Side-chain swaps in a nanobody against a Butyrivibrio Hpt domain

A binder at this site must cover a nonpolar surface of methionine, phenylalanine, leucine and valine while accommodating the arginines and carboxylates beside it, which are costly to strip of water. The site is mostly helical and belongs to an Hpt domain-containing protein from Butyrivibrio. All structures and binding effects described here are inferred by computation, not observed in experiments.

Target sequence: MTIDSLRAFGANVDEGLERCMGMEDFYIEMIELGISDERFEDLGTCLQEENLDGAFEAVHALKGVIGNLSLTPLYETINELTEHLRSRDKMDYKPLYDKLISQRKAIQDLG

Starting nanobody: QVQLQESGGGLVQAGGSLKLSCTASGLPFFFLRAGWFRQIARKKREFVASINGLSGSTNYLDSVKGRFIISRDDAKNTLYLQMNSLKPEDTAVYYCAATLDLDASRSESYYSYWGQGTQVTVSS

Predicted complex (target, then binder):
């Protein structure tokens, strides 16, 4: 995982590095911690169980984590999930969840 | 590995003071929202206080506001909770907690990393 590969992925690395005081290795380490957050799995479990309250809590927590890391592609998918779950919309969440997990895997594979 | 370790708990008389410390490894508090939760018996952990690592803004449970002060020392990567005017109802296990979500709500479900807890007992 490099700053260049994160930029090519679509992360706002200039914003992320600024929050990390320009420390590239630290920013990468925080990304690795953030994408390892167990709420990615908790969200999936809640959606399978049709527990929309739990799903909203999980995705809303992820929104804060991913937003702080400036991982724009994940943030956009998370925000879409968050707004549907805020309203407790009756819909098939699997396409959006699968997209989110694919985006997470794409970052994990950079490293 | 991310580790949080609390210290400073103990037995104190009502009206007294204690200062809790939480040292982190693998996780710098300046990049996190960090705080304190407490657990009475086997209930859910109750929010006590938190601090946004970047902005420095603080948040307090209403019943502790004015008595407890959260702070940190970034050079030592240590979070503090100064507890003054302690009451018997402050008796609990106190947990240090942190998250990359700088705007985390007061719910324990928003915090990713937890210490093992330190007992605070306030006798009347």
């Amino acid at each position: 995982m490099t700053i260049d590969s994160l930029r090519a992925f679509g992360a706002n690395v200039d914003e992320g590095l600024e929050r990390c005081m320009g420390m590239e290795d630290f920013y990468i380490e925080m990304i690795e911690l953030g994408i390892s957050d167990e709420r990615f799995e908790d969200l999936g479990t809640c959606l399978q169980e049709e527990n929309l309250d739990g799903a909203f809590e999980a995705v809303h927590a992820l929104k804060g984590v991913i937003g702080n890391l400036s991982l724009t592609p994940l943030y956009e998918t998370i925000n879409e999930l968050t707004e549907h779950l805020r309203s407790r919309d009756k819909m098939d969440y699997k396409p959006l969840y699968d997209k989110l997990i694919s985006q997470r895997k794409a970052i994990q594979d950079l490293g | 590995q991310v580790q949080l370790q609390e210290s400073g708990g103990g037995l104190v008389q009502a009206g007294g003071s204690l200062k809790l410390s939480c040292t982190a490894s693998g996780l710098p508090f300046f990049f996190l929202r960090a705080g304190w939760f407490r657990q009475i018996a086997r209930k859910k952990r109750e929010f006590v206080a938190s601090i946004n690592g970047l902005s420095g803004s603080t948040n307090y449970l209403d019943s502790v506001k004015g008595r407890f002060i959260i702070s940190r020392d970034d050079a030592k990567n240590t979070l503090y909770l100064q507890m003054n005017s302690l009451k018997p109802e402050d008796t609990a296990v106190y947990y240090c907690a942190a998250t990359l979500d700088l705007d985390a709500s007061r719910s324990e479900s928003y915090y990713s990393y937890w210490g093992q807890g330190t007992q605070v007992t306030v006798s009347s």

Residues are numbered sequentially along each chain, without an antibody scheme. At the start, the binder's CDR1 loop lies against target Phe26, Met30 and their neighbours, while CDR3 runs past target Val65 and Asn68 to Arg39 and His60. Each mutant is built on and compared with the reference, the best design so far.

The first swap is S109Y in CDR3, where binder Ser109 makes a backbone hydrogen bond to target Arg39. Predicted binding improves, and the mutant becomes the reference. Tyr109 keeps that bond, rests against target Arg39, Glu57 and Ala58, and hydrogen-bonds to Asp42. Binder Leu27 replaces Pro28 against target Met30, binder Tyr110 gains a hydrogen bond to target Glu57, and binder Ser112 loses one to target Asp37. The ring probably covers surface beyond the reach of serine while delivering its hydroxyl to a carboxylate.

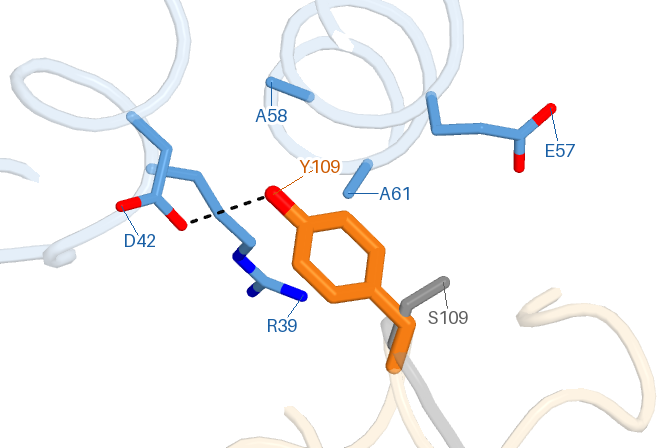
S109Y, with the old side chain in gray, the new one in orange, and target Arg39, Asp42, Glu57, Ala58 and Ala61 in blue. Here and below, any dashes link polar atoms that lie close in one sampled model; some don't hold up in repeat predictions, and the text doesn't count them.

L27F alters a CDR1 leucine that lies against target Met30 and Leu33. This mutant is predicted to bind about as strongly as the reference, which is retained. Phenylalanine meets the same residues, so its ring appears to add little.

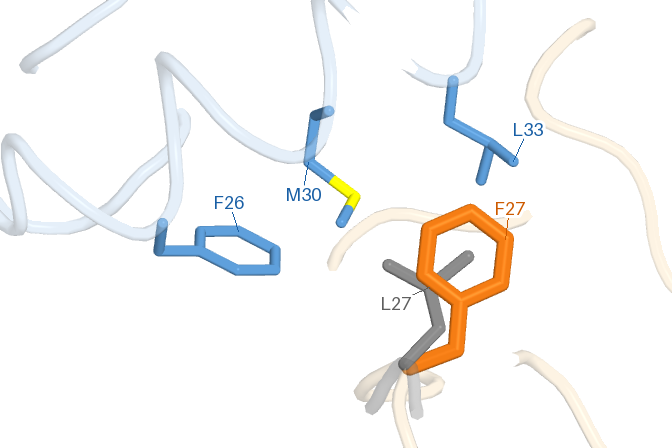
L27F beside target Phe26, Met30 and Leu33.

T99E replaces a CDR3 threonine that only grazes target Val65. Were the binder to adopt it, the expected result would be weaker binding, so Thr99 stays. Glu99 forms a salt bridge with target Arg39 but also approaches the negative Asp37. Binder Asp101 gains contact with target Val65, while binder Phe31 and Tyr110 lose their packing against target Asn68 and His60, respectively. Repulsion and lost packing may outweigh the salt bridge.

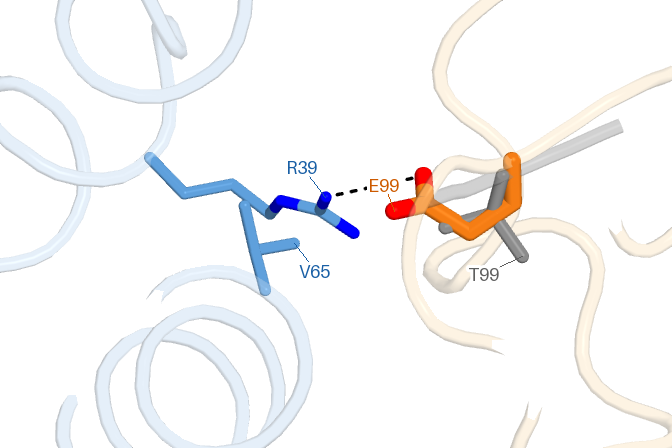
T99E with target Arg39 and Val65.

L100W enlarges a CDR3 leucine that touches target Leu33 and Val65 and makes a backbone hydrogen bond to Asn68. The mutant is expected to bind far less avidly than the reference and is set aside. It cannot be placed reliably on the target, so its contacts are unknown. The indole may be too bulky for the space that leucine occupies.

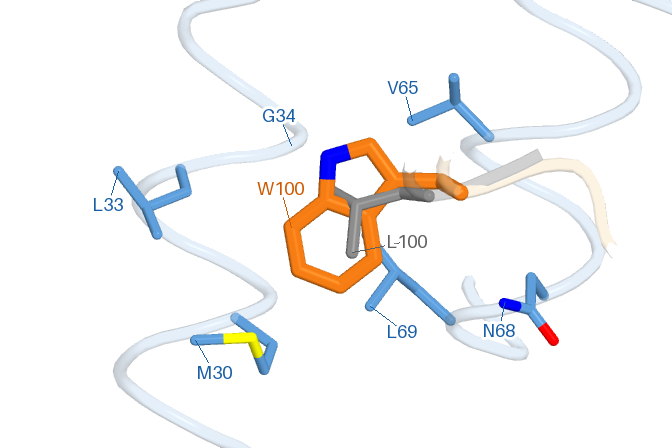
L100W among target Met30, Leu33, Gly34, Val65, Asn68 and Leu69.

The next mutant combines F31H in CDR1 with Y111D in CDR3. Binder Phe31 sits among target Arg19, Cys20, Phe26, Met30, Asn68 and Leu69, whereas binder Tyr111 merely brushes target Arg39. Computed binding deteriorates sharply, and neither swap is kept. No dependable model of the complex emerges. A polar imidazole in largely nonpolar surroundings is a plausible cause, but its effect cannot be separated from that of the new aspartate.

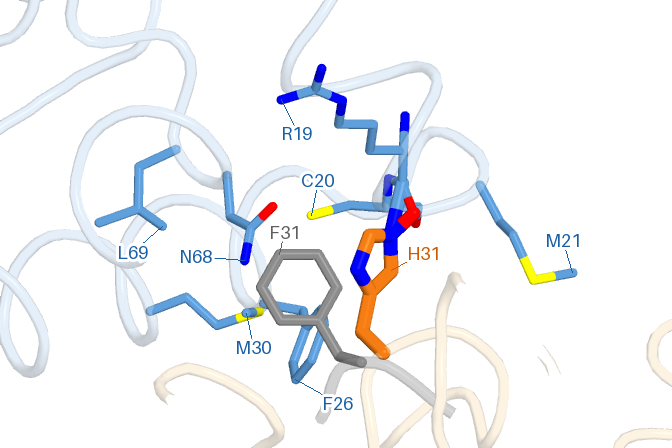
F31H among target Arg19, Cys20, Phe26, Met30, Asn68 and Leu69.

Y109D puts an acid in place of the binder tyrosine that contacts target Arg39, Asp42, Glu57 and Ala58. This mutant is predicted to bind far more weakly than the reference and is dropped. Its binding geometry is uncertain. Aspartate presumably gives up the ring's packing while bringing negative charge toward target Asp42 and Glu57.

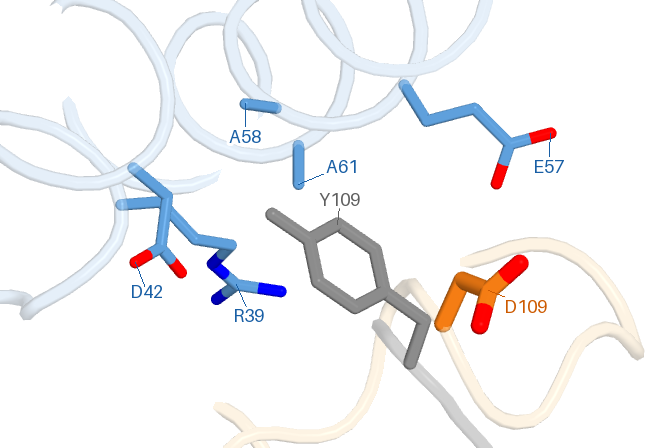
Y109D with target Arg39, Asp42, Glu57 and Ala58.

E108S removes a charge from CDR3 at a position with no lasting target contact. With this swap, the modelled result would be essentially no change in binding, and the reference stands. Serine also makes no stable contact, which likely explains the indifference.

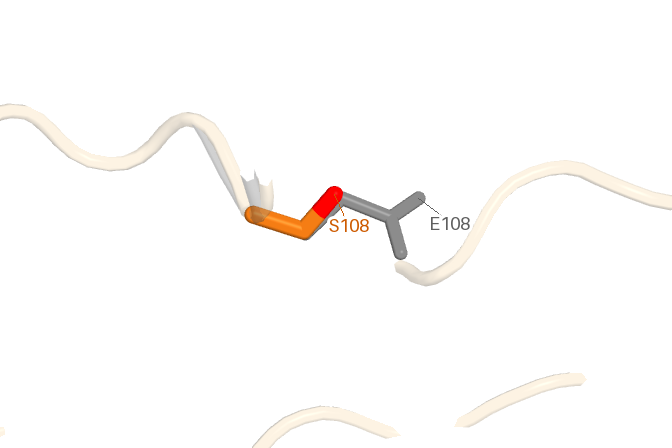
E108S, with no target residue near enough to be drawn.

Y109M offers a flexible, nonpolar chain in place of the binder ring that lies against target Arg39, Glu57 and Ala58 and bonds to Asp42. The mutant is expected to bind less avidly than the reference, so tyrosine stays. Met109 retains the backbone bond to target Arg39 but packs only against Glu57, and the Asp42 bond is gone. Binder Ser112 regains its bond to target Asp37, apparently too little compensation for the ring and hydroxyl.

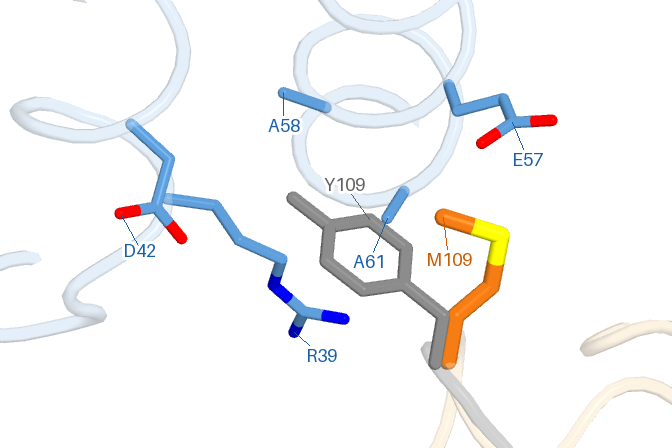
Y109M with target Arg39, Asp42, Glu57 and Ala58.

F31Y adds a hydroxyl to the CDR1 ring surrounded by target Arg19, Cys20, Phe26, Met30, Asn68 and Leu69. Predicted binding deteriorates, and the swap is not kept. Tyr31 hydrogen-bonds to the backbone of target Cys20 and touches Arg19, Cys20, Met23 and Phe26, but no longer Met30, Asn68 or Leu69. Binder Phe30 also loses target Met21. Satisfying the hydroxyl seems to shift the ring, costing more in packing than the bond returns.

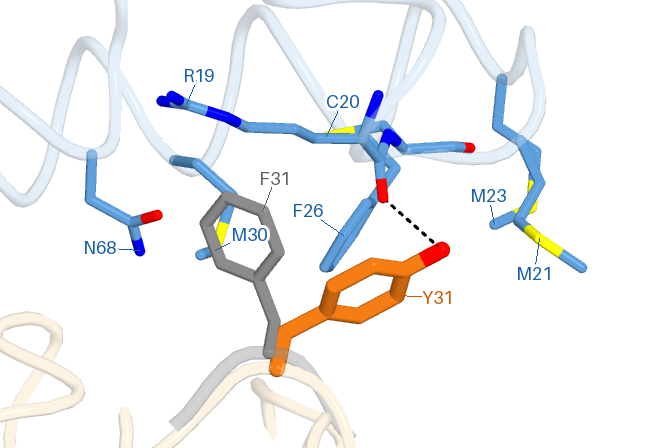
F31Y among target Arg19, Cys20, Met21, Met23, Phe26, Met30 and Asn68.

D101H changes the CDR3 aspartate that rests on target Gly64. This mutant is computed to bind far more weakly than the reference and is discarded. His101 still touches target Gly64, while binder Tyr110 loses its packing against target His60. These modest changes do not explain so large a loss.

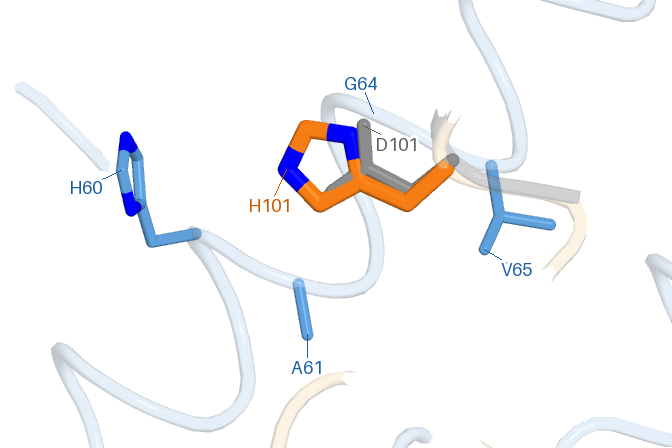
D101H beside target His60, Ala61, Gly64 and Val65.

Y109K places a positive charge where the binder tyrosine meets target Arg39, Asp42, Glu57 and Ala58. Were the binder to take it on, the predicted result would be a large loss of binding, so the reference is unchanged. Lys109 keeps the backbone bond to target Arg39 and touches Glu57 without forming a salt bridge, and binder Phe31 loses target Asn68. Lysine has the same partners as methionine yet fares worse, perhaps because its charge lies near target Arg39.

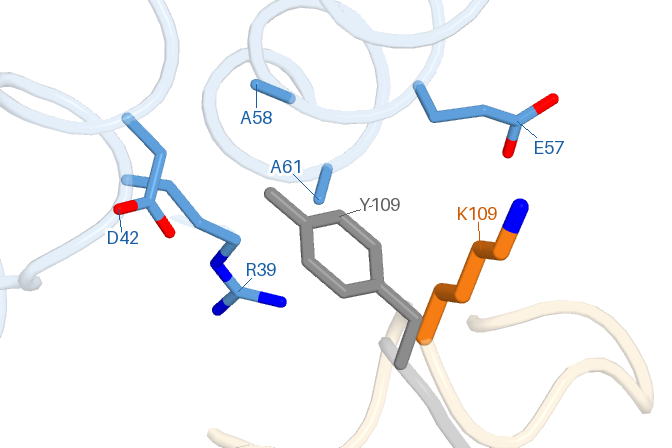
Y109K with target Arg39, Asp42, Glu57 and Ala58.

D101L gives the binder a nonpolar side chain where its aspartate touches target Gly64. The mutant is expected to bind much less avidly than the reference and is not carried forward. No bound arrangement is predicted with confidence. Together with the histidine result, this suggests that the close approach to the target helix calls for a compact side chain, a negative charge, or both.

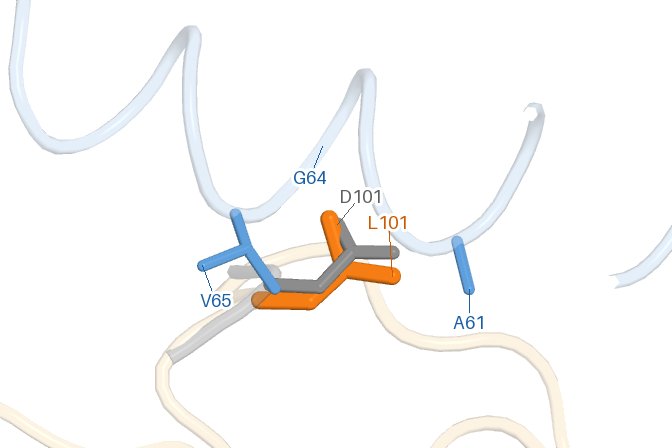
D101L beside target Ala61, Gly64 and Val65.

S112N lengthens a CDR3 serine that hydrogen-bonds to target Arg39. Modelled binding improves, and this mutant becomes the reference, with Tyr109 carried along. Asn112 lies against target Arg39 in place of making that hydrogen bond. The amide may cover more of the arginine while remaining polar enough for its charged surroundings.

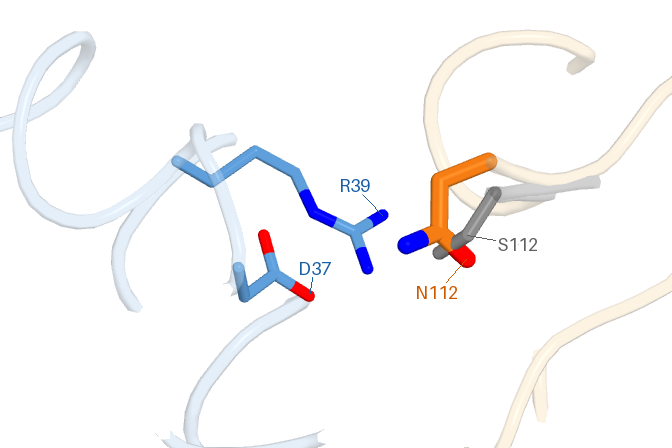
S112N with target Asp37 and Arg39.

L32F changes a CDR1 leucine that has no persistent contact with the target. This mutant is predicted to bind more strongly than the reference and replaces it. Phe32 reaches target Met30, although binder Leu100 loses target Leu33 and binder Tyr110 loses its hydrogen bond to target Glu57. The gain likely comes from extending the aromatic cluster of CDR1 over more nonpolar surface.

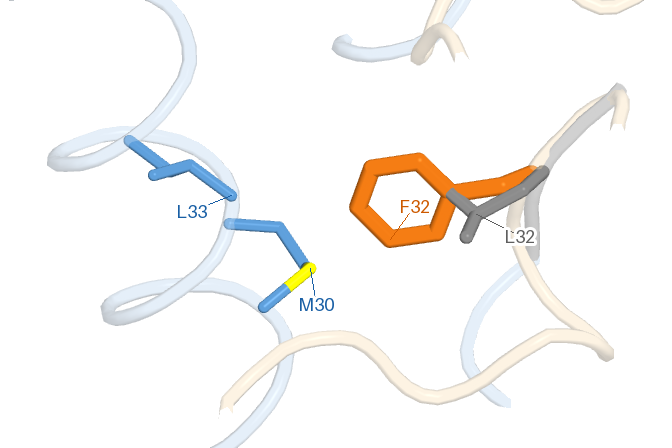
L32F beside target Met30 and Leu33.

F30V shrinks a CDR1 phenylalanine that leans on target Met21 and Phe26. The expected result of adopting it would be weaker binding, so binder Phe30 stays. Valine holds no steady contact with the target, though binder Leu100 recovers target Leu33. It is probably too short to span the gap that the ring crosses.

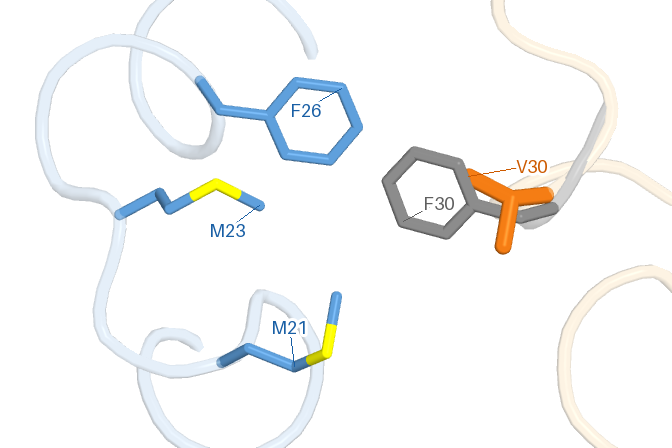
F30V with target Met21, Met23 and Phe26.

F31E introduces a carboxylate where the binder ring contacts target Arg19, Cys20, Phe26, Met30 and Asn68. The mutant is predicted to bind far less avidly than the reference and is rejected. Glu31 forms a salt bridge with target Arg19 and still touches Phe26 and Met30. In CDR3, however, Leu102 loses target Asn68, and Tyr110 loses its backbone bond to target Arg39 and its packing against His60. An ion pair seems unable to pay for removing the ring and placing a charge against nonpolar side chains.

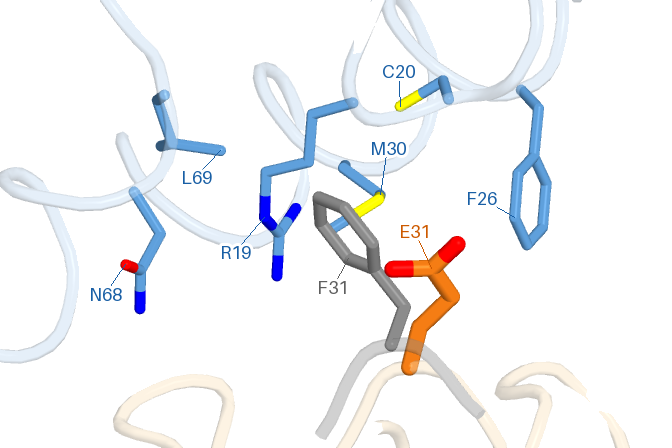
F31E among target Arg19, Cys20, Phe26, Met30, Asn68 and Leu69.

L100Y and Y113N arrive together in CDR3. Binder Leu100 touches target Val65 and makes a backbone bond to Asn68, while binder Tyr113 only skims target Leu33. Predicted binding deteriorates greatly, and both swaps are dropped. The complex cannot be modelled with confidence. Crowding by a ring at binder position 100 would agree with the tryptophan result, but Y113N may also contribute.

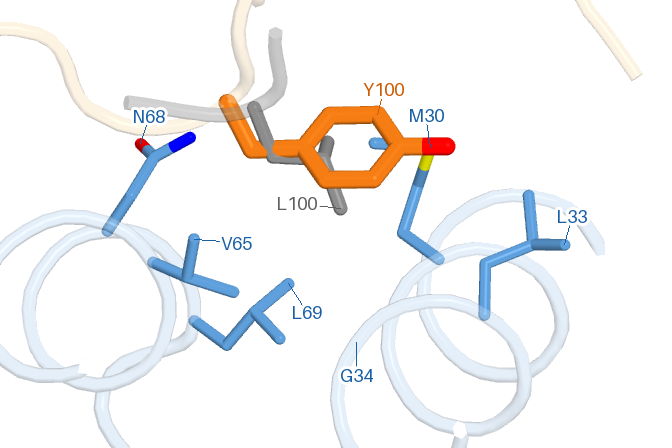
L100Y among target Met30, Leu33, Gly34, Val65, Asn68 and Leu69.

Another mutant pairs L54R in CDR2 with Y113F in CDR3. Binder Leu54 has only glancing contact with target Arg19 and Asn68, as binder Tyr113 does with target Leu33. This mutant is computed to bind more strongly and becomes the reference with both swaps. Arg54 hydrogen-bonds to target Asn68 and lies against Arg19 despite their like charges, while Phe113 settles onto target Leu33. Either set of new contacts could account for the gain, since neither swap is tested alone.

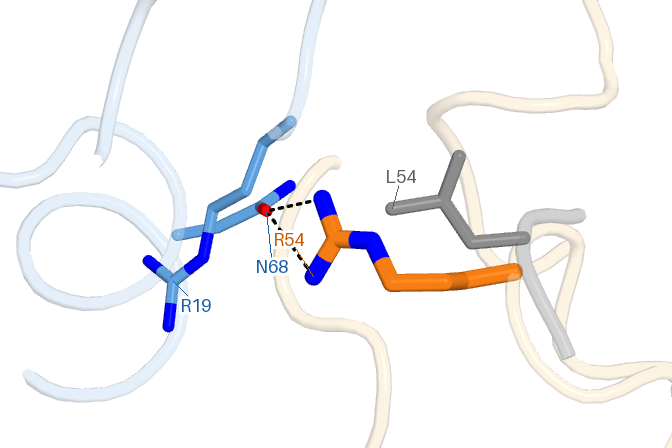
L54R with target Arg19 and Asn68.

Y110L replaces a CDR3 tyrosine that lies against target His60 and Ala61, hydrogen-bonds to His60 and makes a backbone bond to Arg39. Were the binder to take it on, the predicted result would be little change in binding, so the reference stands. Leu110 keeps the backbone bond and the contact with target Ala61 but loses His60. The retained contacts may be the ones that matter most here.

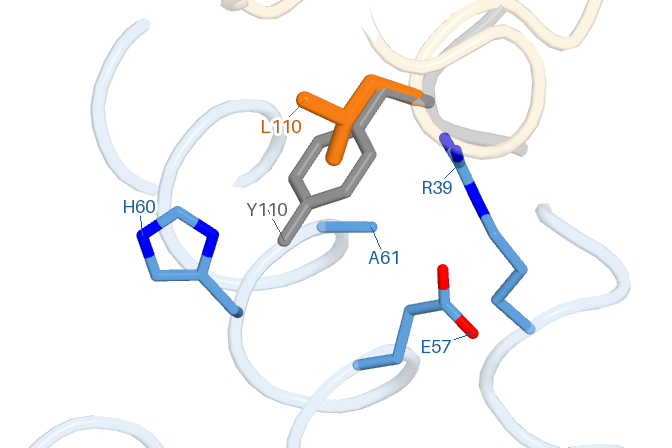
Y110L with target Arg39, Glu57, His60 and Ala61.

The best design overall carries L32F, L54R, S109Y, S112N and Y113F, and is predicted to bind far better than the starting nanobody. Its interface is modelled with confidence. In that model, binder Phe32 also reaches target Leu33, and binder Asn112 hydrogen-bonds to target Asp37.

Final nanobody: QVQLQESGGGLVQAGGSLKLSCTASGLPFFFFRAGWFRQIARKKREFVASINGRSGSTNYLDSVKGRFIISRDDAKNTLYLQMNSLKPEDTAVYYCAATLDLDASRSEYYYNFWGQGTQVTVSS

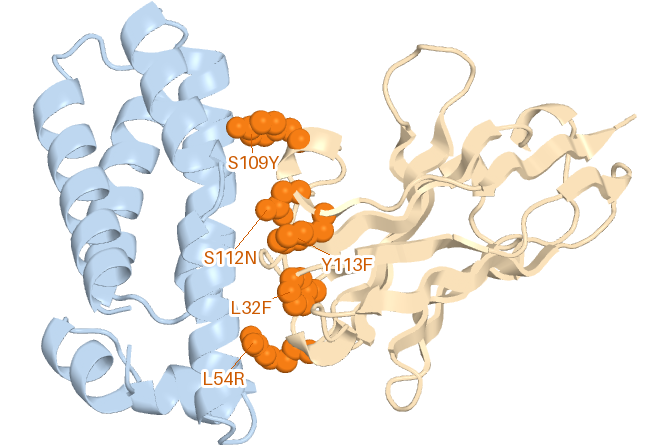
The whole final complex, with the target in pale blue, the binder in pale orange, and side chains that differ from the start as orange spheres.

The predictions favor phenylalanines at binder positions 30, 31 and 32, covering the target's nonpolar patch of Met21, Met23, Phe26, Met30 and Leu33. Position 31 is exacting, as even an added hydroxyl is penalized. Along target Gly64, Val65 and Asn68, they favor keeping binder Leu100 and Asp101. On the charged side, they favor a tyrosine at binder position 109, which both packs and bonds to target Asp42, and an asparagine at 112 against target Arg39. Binder Arg54 and Phe113 are supported as a pair, while positions 27, 108 and 110 tolerate the swaps tried.

The same predictions argue against large rings at binder position 100, histidine or leucine at 101, a short side chain at 30, polar groups at 31, and methionine or either charge at 109. They also caution against adding an acid merely because a target arginine is near: glutamates at binder positions 31 and 99 both form salt bridges, yet both weaken predicted binding.